Student: What surface does this antibody Fv cover on its target, a HIT domain-containing protein from Gammaproteobacteria?

Target: MFLLDERLNNDSIIVGDFPLCRLLLKNDKNYPWFILVPRREGVTEIFNLSSEDQQQLLVEMSVFSELLKTLFKADKMNIGALGNMVSQLHIHVIARVKTDVTWPQSVWDKLPAKPYANHEIEVIKEQLKSVMPTDFLFK

Starting design: VH: EVQLVESGGGLVQPGGSLRLSCAASGFSSYFRGLHWVRQAPGKGLEWVASISIDDGKTSYADSVKGRFTISADTSKNTAYLQMNSLRAEDTAVYYCARIYFFALDYWGQGTLVTVSS VL: DIQMTQSPSSLSASVGDRVTITCRASQSIPIIVAWYQQKPGKAPKLLIYSSSRLQSGVPSRFSGSRSGTDFTLTISSLQPEDFATYYCQQDPNGRLTFGQGTKVEIK

Co-folded model of the target and the binder:
């Protein structure tokens, strides 16, 4: 039974589900910062996934990253997995622009999170609805 | 191996009804939904309807809304298209297809529906 | 709804030719296009998804690209088995829309 880690749940807004991954919006409006969490029990590393799931994860990461680059007019996409605090496997997908507050540095441990207001979250969700496929389930 | 097999096509008079079936097998955990797509003789592809396997949400093309109903029986791995009040312009080969990540990656062989007196 | 205008409606070509088929979206929004091949009496077969990504088992002579609202399918060197009808498809707002089709015929 898949359960989302409490820290991920508390620090993020649930957007919906791809066929494998749950999509989260990290509650930090300094960046368009999303997180993909494979919905598999007990998975902490990419190599814990089956071969089929590893391929599925890559497709979901790649296609979603391309959508975000277009939607947010990003200069670069940053993708990473850092599990030292939260061991549940989760993949960050972050749209970066040359004018964002920490360019060209990584986003890790640079600034305190700047929460979204509720109306800002709804704007992002509406933007995503205009581009997401029918096999993405909004939650 | 993923397979989709349509059945239930045939000849029907205008105003009549038919029920199409799409039997699915070999699907992985990534299976999310089914679409019906039709093709009139000598014409292009036209999307008809969709159903989400997860929540049962349905959607319909304007040309069939109110006349056609898509449904699914997950215990039988089968989707259905109930077609009522059929018209001559509904004559087509009807395909069922799997939606997978923005595209229809597996298609059935199609079943012919002919609406004629 | 976003409409997809596919061109040309047909073309004649010889084996070895470079063939280009275009779909134009009616609006400039981030959309994803798939391309399908259909032979007479057969179901369509997915060639390209996500505008430029080859489906498993599709020969590398097929490629897809995007420039603004124009989406292009290219066959770099046409083979005898490539004579078929090609369709583009998009899925914005949860509704699928197909182009009108392009028939590729032997010259």

Tutor: It covers a largely hydrophobic helix face around Val63 and Leu67, the loop at Phe18 and Pro19, and the C-terminal stretch from Val131 to Leu137. Binder residues carry HC or LC for heavy or light chain, numbered sequentially along each; unlabelled residues are the target's. All structures and binding effects here are predicted, not measured.

Student: How does HC Ile99Gly, in CDR-H3, rate: better, worse or equivalent?

Tutor: Equivalent, by prediction. Isoleucine rests against Asp135 and glycine hardly reaches it, so that contact seems to contribute little. The parent sequence, our best so far, stays.

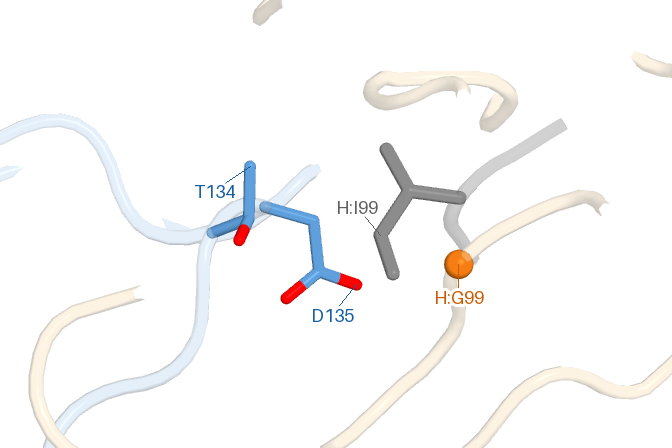
HC Ile99Gly near Thr134 and Asp135, with the old side chain gray, the new one orange and target residues blue. These views use one predicted model apiece and draw its polar contacts as dashes; the text goes by what most predictions agree on, which may be fewer bonds.

Student: Is HC Asp54Arg, in CDR-H2, harmful or helpful?

Tutor: Very harmful in the model, so it is dropped. Aspartate lies against Leu137, while the arginine candidate cannot be placed reliably. A long positive side chain near Arg39 might be repelled, but there are no dependable contacts to check.

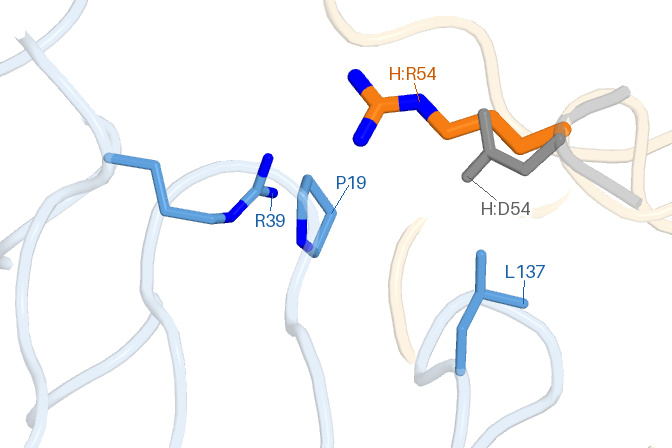
HC Asp54Arg with Pro19, Arg39 and Leu137.

Student: Could HC Ile99Gly together with HC Phe102Trp boost binding?

Tutor: Yes, a boost is predicted, and both enter the parent sequence. Tryptophan keeps phenylalanine's contacts with Val63, Leu67, Met132 and Pro133, and its ring NH adds a hydrogen bond to the Val131 backbone. Since the glycine alone is neutral, tryptophan probably drives the gain, though the two may cooperate.

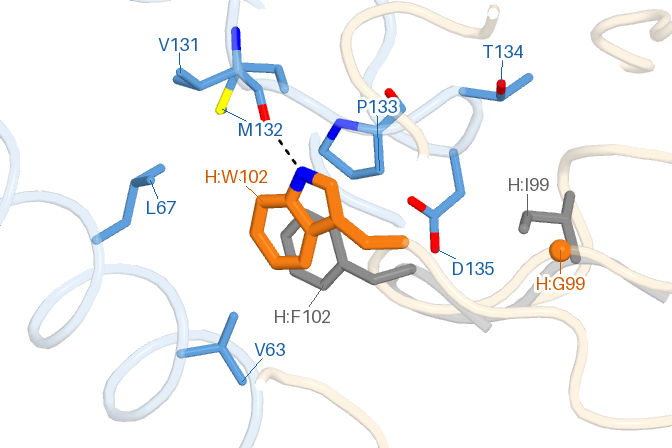
HC Phe102Trp and HC Ile99Gly with Val63, Leu67 and Val131 through Asp135.

Student: What impact does HC Tyr100Ser, in CDR-H3, have?

Tutor: Predicted binding strength decreases, so tyrosine stays. It hydrogen-bonds to Gln56, whereas serine only grazes Asp135, and neighboring HC Phe101 loses Phe18. Serine has a hydroxyl too, but apparently lacks the reach.

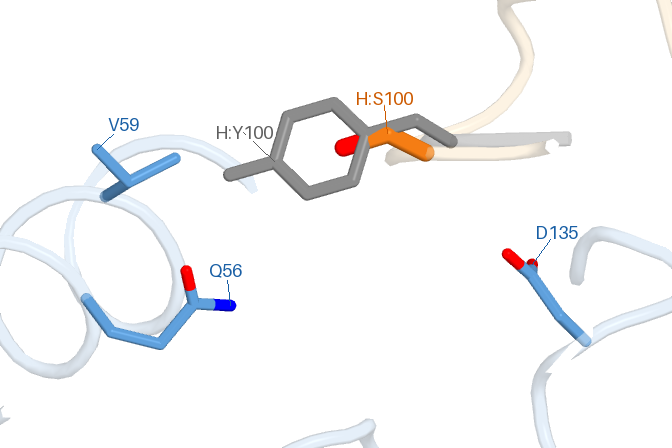
HC Tyr100Ser with Gln56, Val59 and Asp135.

Student: Is HC Gly33Ala, in CDR-H1, better, worse or equivalent?

Tutor: Better in the prediction, and it is kept. Glycine makes no lasting contact, while alanine's methyl group sits against Thr134 and Asp135, plausibly filling a small gap. HC Phe101 also picks up Pro19.

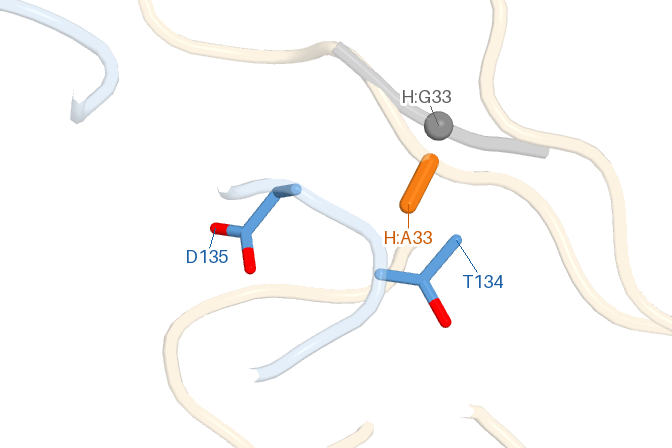
HC Gly33Ala with Thr134 and Asp135.

Student: With that alanine present, does HC Tyr100Ser harm or help?

Tutor: It is predicted to harm, and is set aside. Both the hydrogen bond and the packing against Gln56 go, and HC Phe101 loses Phe18 and Pro19. The tyrosine may help position its neighbor.

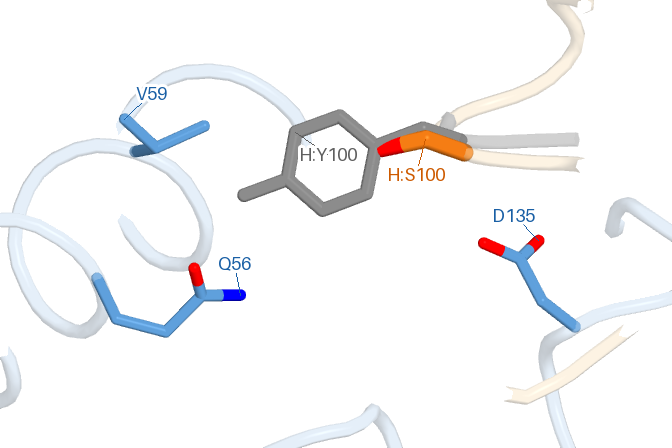
HC Tyr100Ser alongside Gln56, Val59 and Asp135.

Student: Could LC Ile29Val, in CDR-L1, strengthen binding?

Tutor: No, predicted binding stays level, and the parent sequence stands. Neither residue holds a contact with the target, so trimming a methyl group probably matters little.

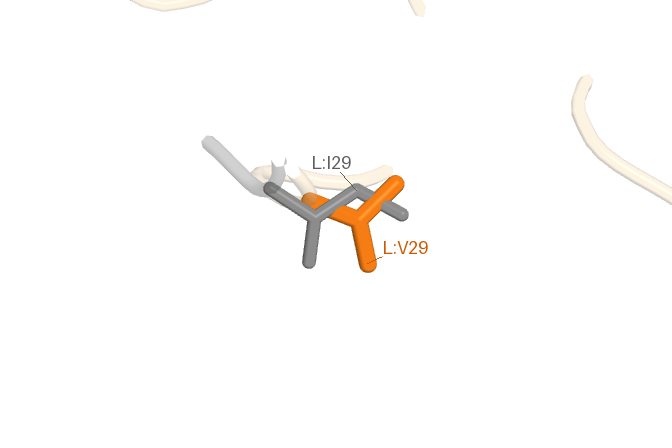
LC Ile29Val, with no target residue close enough to draw.

Student: What does HC Asp55Ser, in CDR-H2, do to binding strength?

Tutor: It is essentially unaffected in the model, so aspartate remains. Serine gives up most of the contact with Leu137, suggesting that this contact and the negative charge are dispensable.

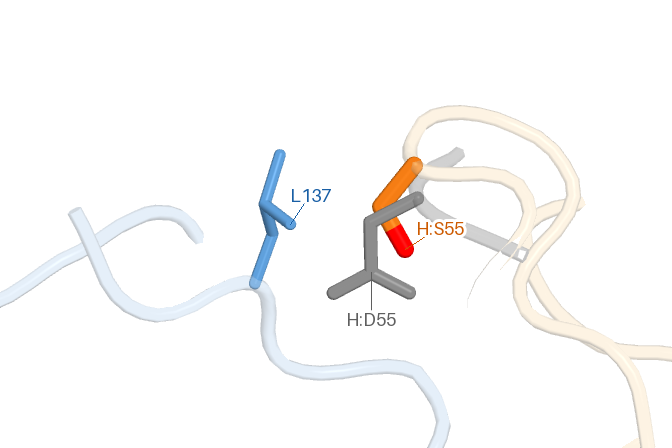
HC Asp55Ser with Leu137.

Student: How would you evaluate LC Pro92Thr, in CDR-L3?

Tutor: As a better predicted binder, which becomes the parent sequence. Proline's backbone hydrogen bonds with Val131 and Met132 give way to threonine packing against Val131. Meanwhile, LC Asp91 gains contact with Pro133 and a hydrogen bond to the Thr134 backbone, and LC Ile32 meets Leu67. Removing proline's rigid ring may let the loop settle more snugly.

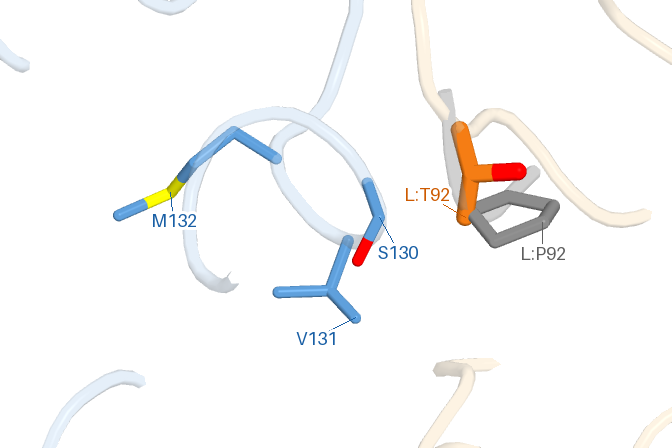
LC Pro92Thr with Ser130, Val131 and Met132.

Student: Are HC Arg32Phe in CDR-H1 and LC Arg53Trp in CDR-L2 harmful or helpful together?

Tutor: Harmful, by prediction, and neither is kept. HC Arg32 hydrogen-bonds to the Phe18 backbone and lies against Pro19 and Asp135; phenylalanine merely brushes Asp135. LC Arg53 hydrogen-bonds to Ser62 and forms a salt bridge with Glu66; tryptophan just leans on Val59. Lost polar contacts are a plausible cause, but the blame cannot be divided.

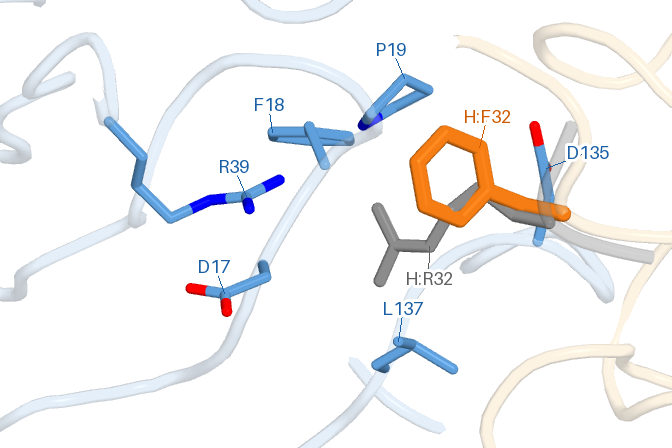
HC Arg32Phe with Asp17, Phe18, Pro19, Arg39, Asp135 and Leu137.

Student: Could HC Tyr100Ser boost binding now that LC Thr92 is in place?

Tutor: No, it is expected to reduce binding, so tyrosine stays. The Gln56 contacts vanish again, and HC Arg32 loses its hydrogen bond to the Phe18 backbone.

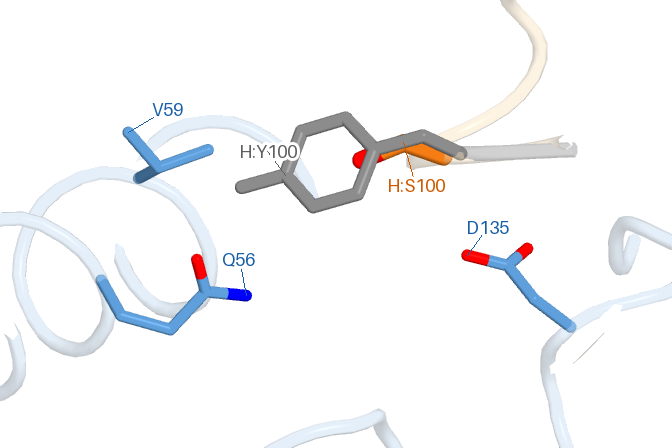
HC Tyr100Ser shown with Gln56, Val59 and Asp135.

Student: What is the impact of HC Ser50Gly, in CDR-H2, plus HC Tyr100Gly?

Tutor: Predicted binding strength falls sharply, and both are discarded. HC Ser50 has only a faint contact with Thr134 to lose. HC Gly100 abandons Gln56, while HC Phe101 loses Pro19. This resembles the serine candidates, but the larger drop could come from either glycine, perhaps through added flexibility.

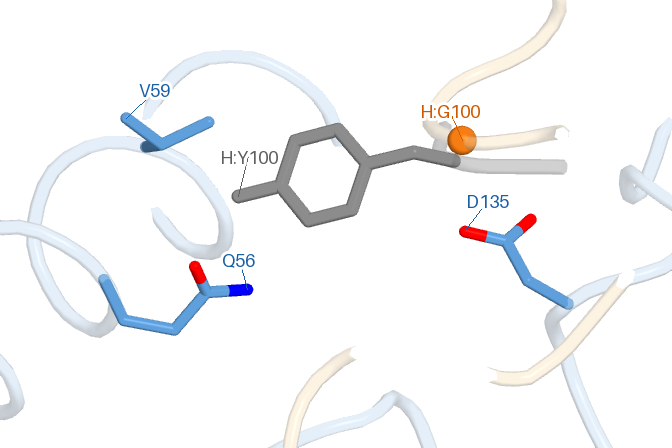
HC Tyr100Gly with Gln56, Val59 and Asp135.

Student: Is LC Arg53Tyr better, worse or equivalent?

Tutor: Worse in the model, so arginine remains. Tyrosine preserves the hydrogen bond to Ser62 and the packing on Ser62 and Val63, but cannot form the salt bridge with Glu66. That points to a role for positive charge here.

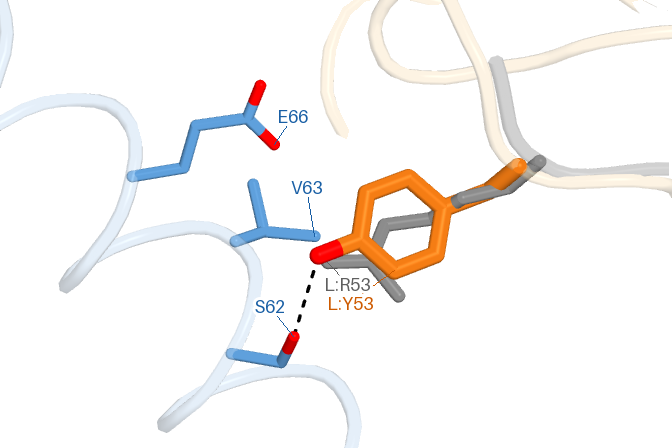
LC Arg53Tyr with Ser62, Val63 and Glu66.

Student: Does HC Tyr30Trp, in CDR-H1, harm or help the complex?

Tutor: It is predicted to help, and joins the parent sequence. Tyrosine touches Pro19, Glu52 and Gln56 and hydrogen-bonds to Asp53, yet tryptophan keeps no stable contact. Instead, HC Arg32 gains hydrogen bonds to the Asp17 and Asp135 backbones and a salt bridge with Asp135. The benefit may be indirect, through a shifted pose. It comes despite LC Arg53 losing its salt bridge, so that bridge is not essential in every pose.

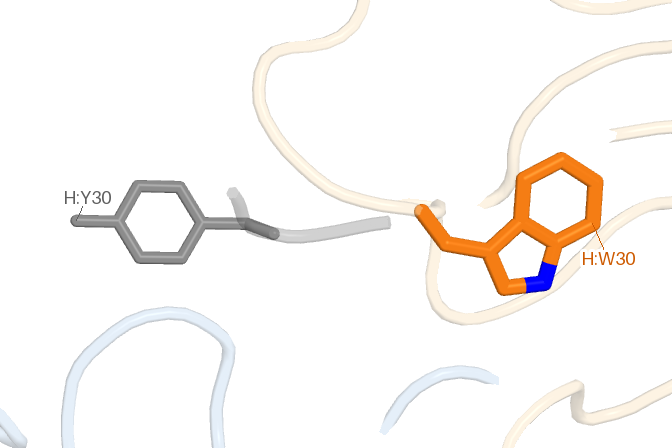
HC Tyr30Trp, with the old binder laid onto the new pose and no target residue close enough to draw.

Student: Could HC Leu34Ile, in CDR-H1, with HC Tyr100Ser boost binding?

Tutor: No, predicted binding weakens, and neither is adopted. Neither residue at HC 34 engages the target steadily. HC Tyr100 now packs against Pro19 and Gln56 without a hydrogen bond, while serine only skims Pro19 and Asp135. Given the earlier candidates, the missing ring is the likelier cause.

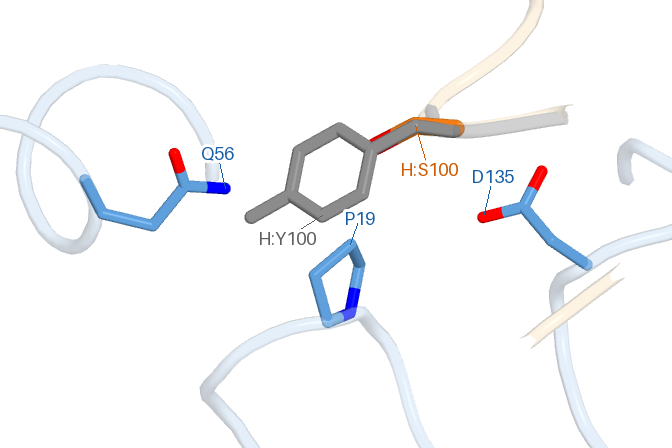
HC Tyr100Ser with Pro19, Gln56 and Asp135.

Student: Which design comes out best overall?

Tutor: The one carrying HC Tyr30Trp, HC Gly33Ala, HC Ile99Gly, HC Phe102Trp and LC Pro92Thr. It is predicted to bind far better than the start, with a confidently modelled interface.

Final design: VH: EVQLVESGGGLVQPGGSLRLSCAASGFSSWFRALHWVRQAPGKGLEWVASISIDDGKTSYADSVKGRFTISADTSKNTAYLQMNSLRAEDTAVYYCARGYFWALDYWGQGTLVTVSS VL: DIQMTQSPSSLSASVGDRVTITCRASQSIPIIVAWYQQKPGKAPKLLIYSSSRLQSGVPSRFSGSRSGTDFTLTISSLQPEDFATYYCQQDTNGRLTFGQGTKVEIK

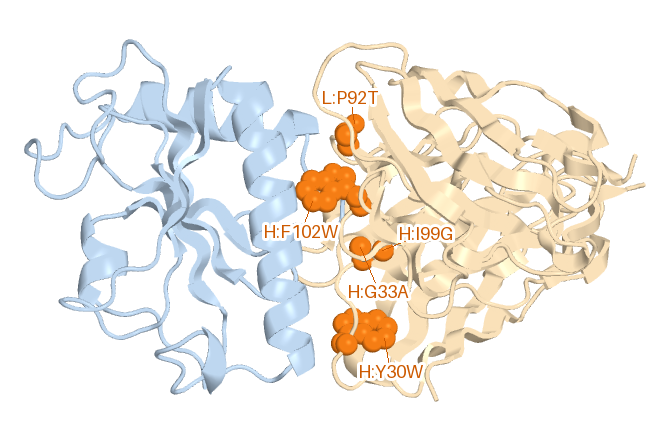
The whole final complex, with the target pale blue, the binder pale orange and side chains that differ from the start as orange spheres.

Student: So what does this target want from a binder?

Tutor: The predictions favor an aromatic CDR-H3 core: HC Tyr100 against Pro19 and Gln56, HC Phe101 across Phe18, Val59 and Val63, and HC Trp102 against Val63, Met132 and Pro133 while bonding to the Val131 backbone. Along the C-terminal stretch, they favor a small methyl group at HC 33 and threonine at LC 92, beside LC Asp91, which hydrogen-bonds to Thr134.

Arginine appears to suit HC 32, reaching Asp135 and exposed backbone, and LC 53, beside Ser62 and Glu66. Tryptophan is preferred to tyrosine at HC 30, apparently indirectly, while HC 55, HC 99 and LC 29 tolerate the smaller residues tried. The predictions argue against shrinking HC Tyr100, placing arginine at HC 54, or trading the interface arginines for aromatic rings, although only LC 53 is examined on its own.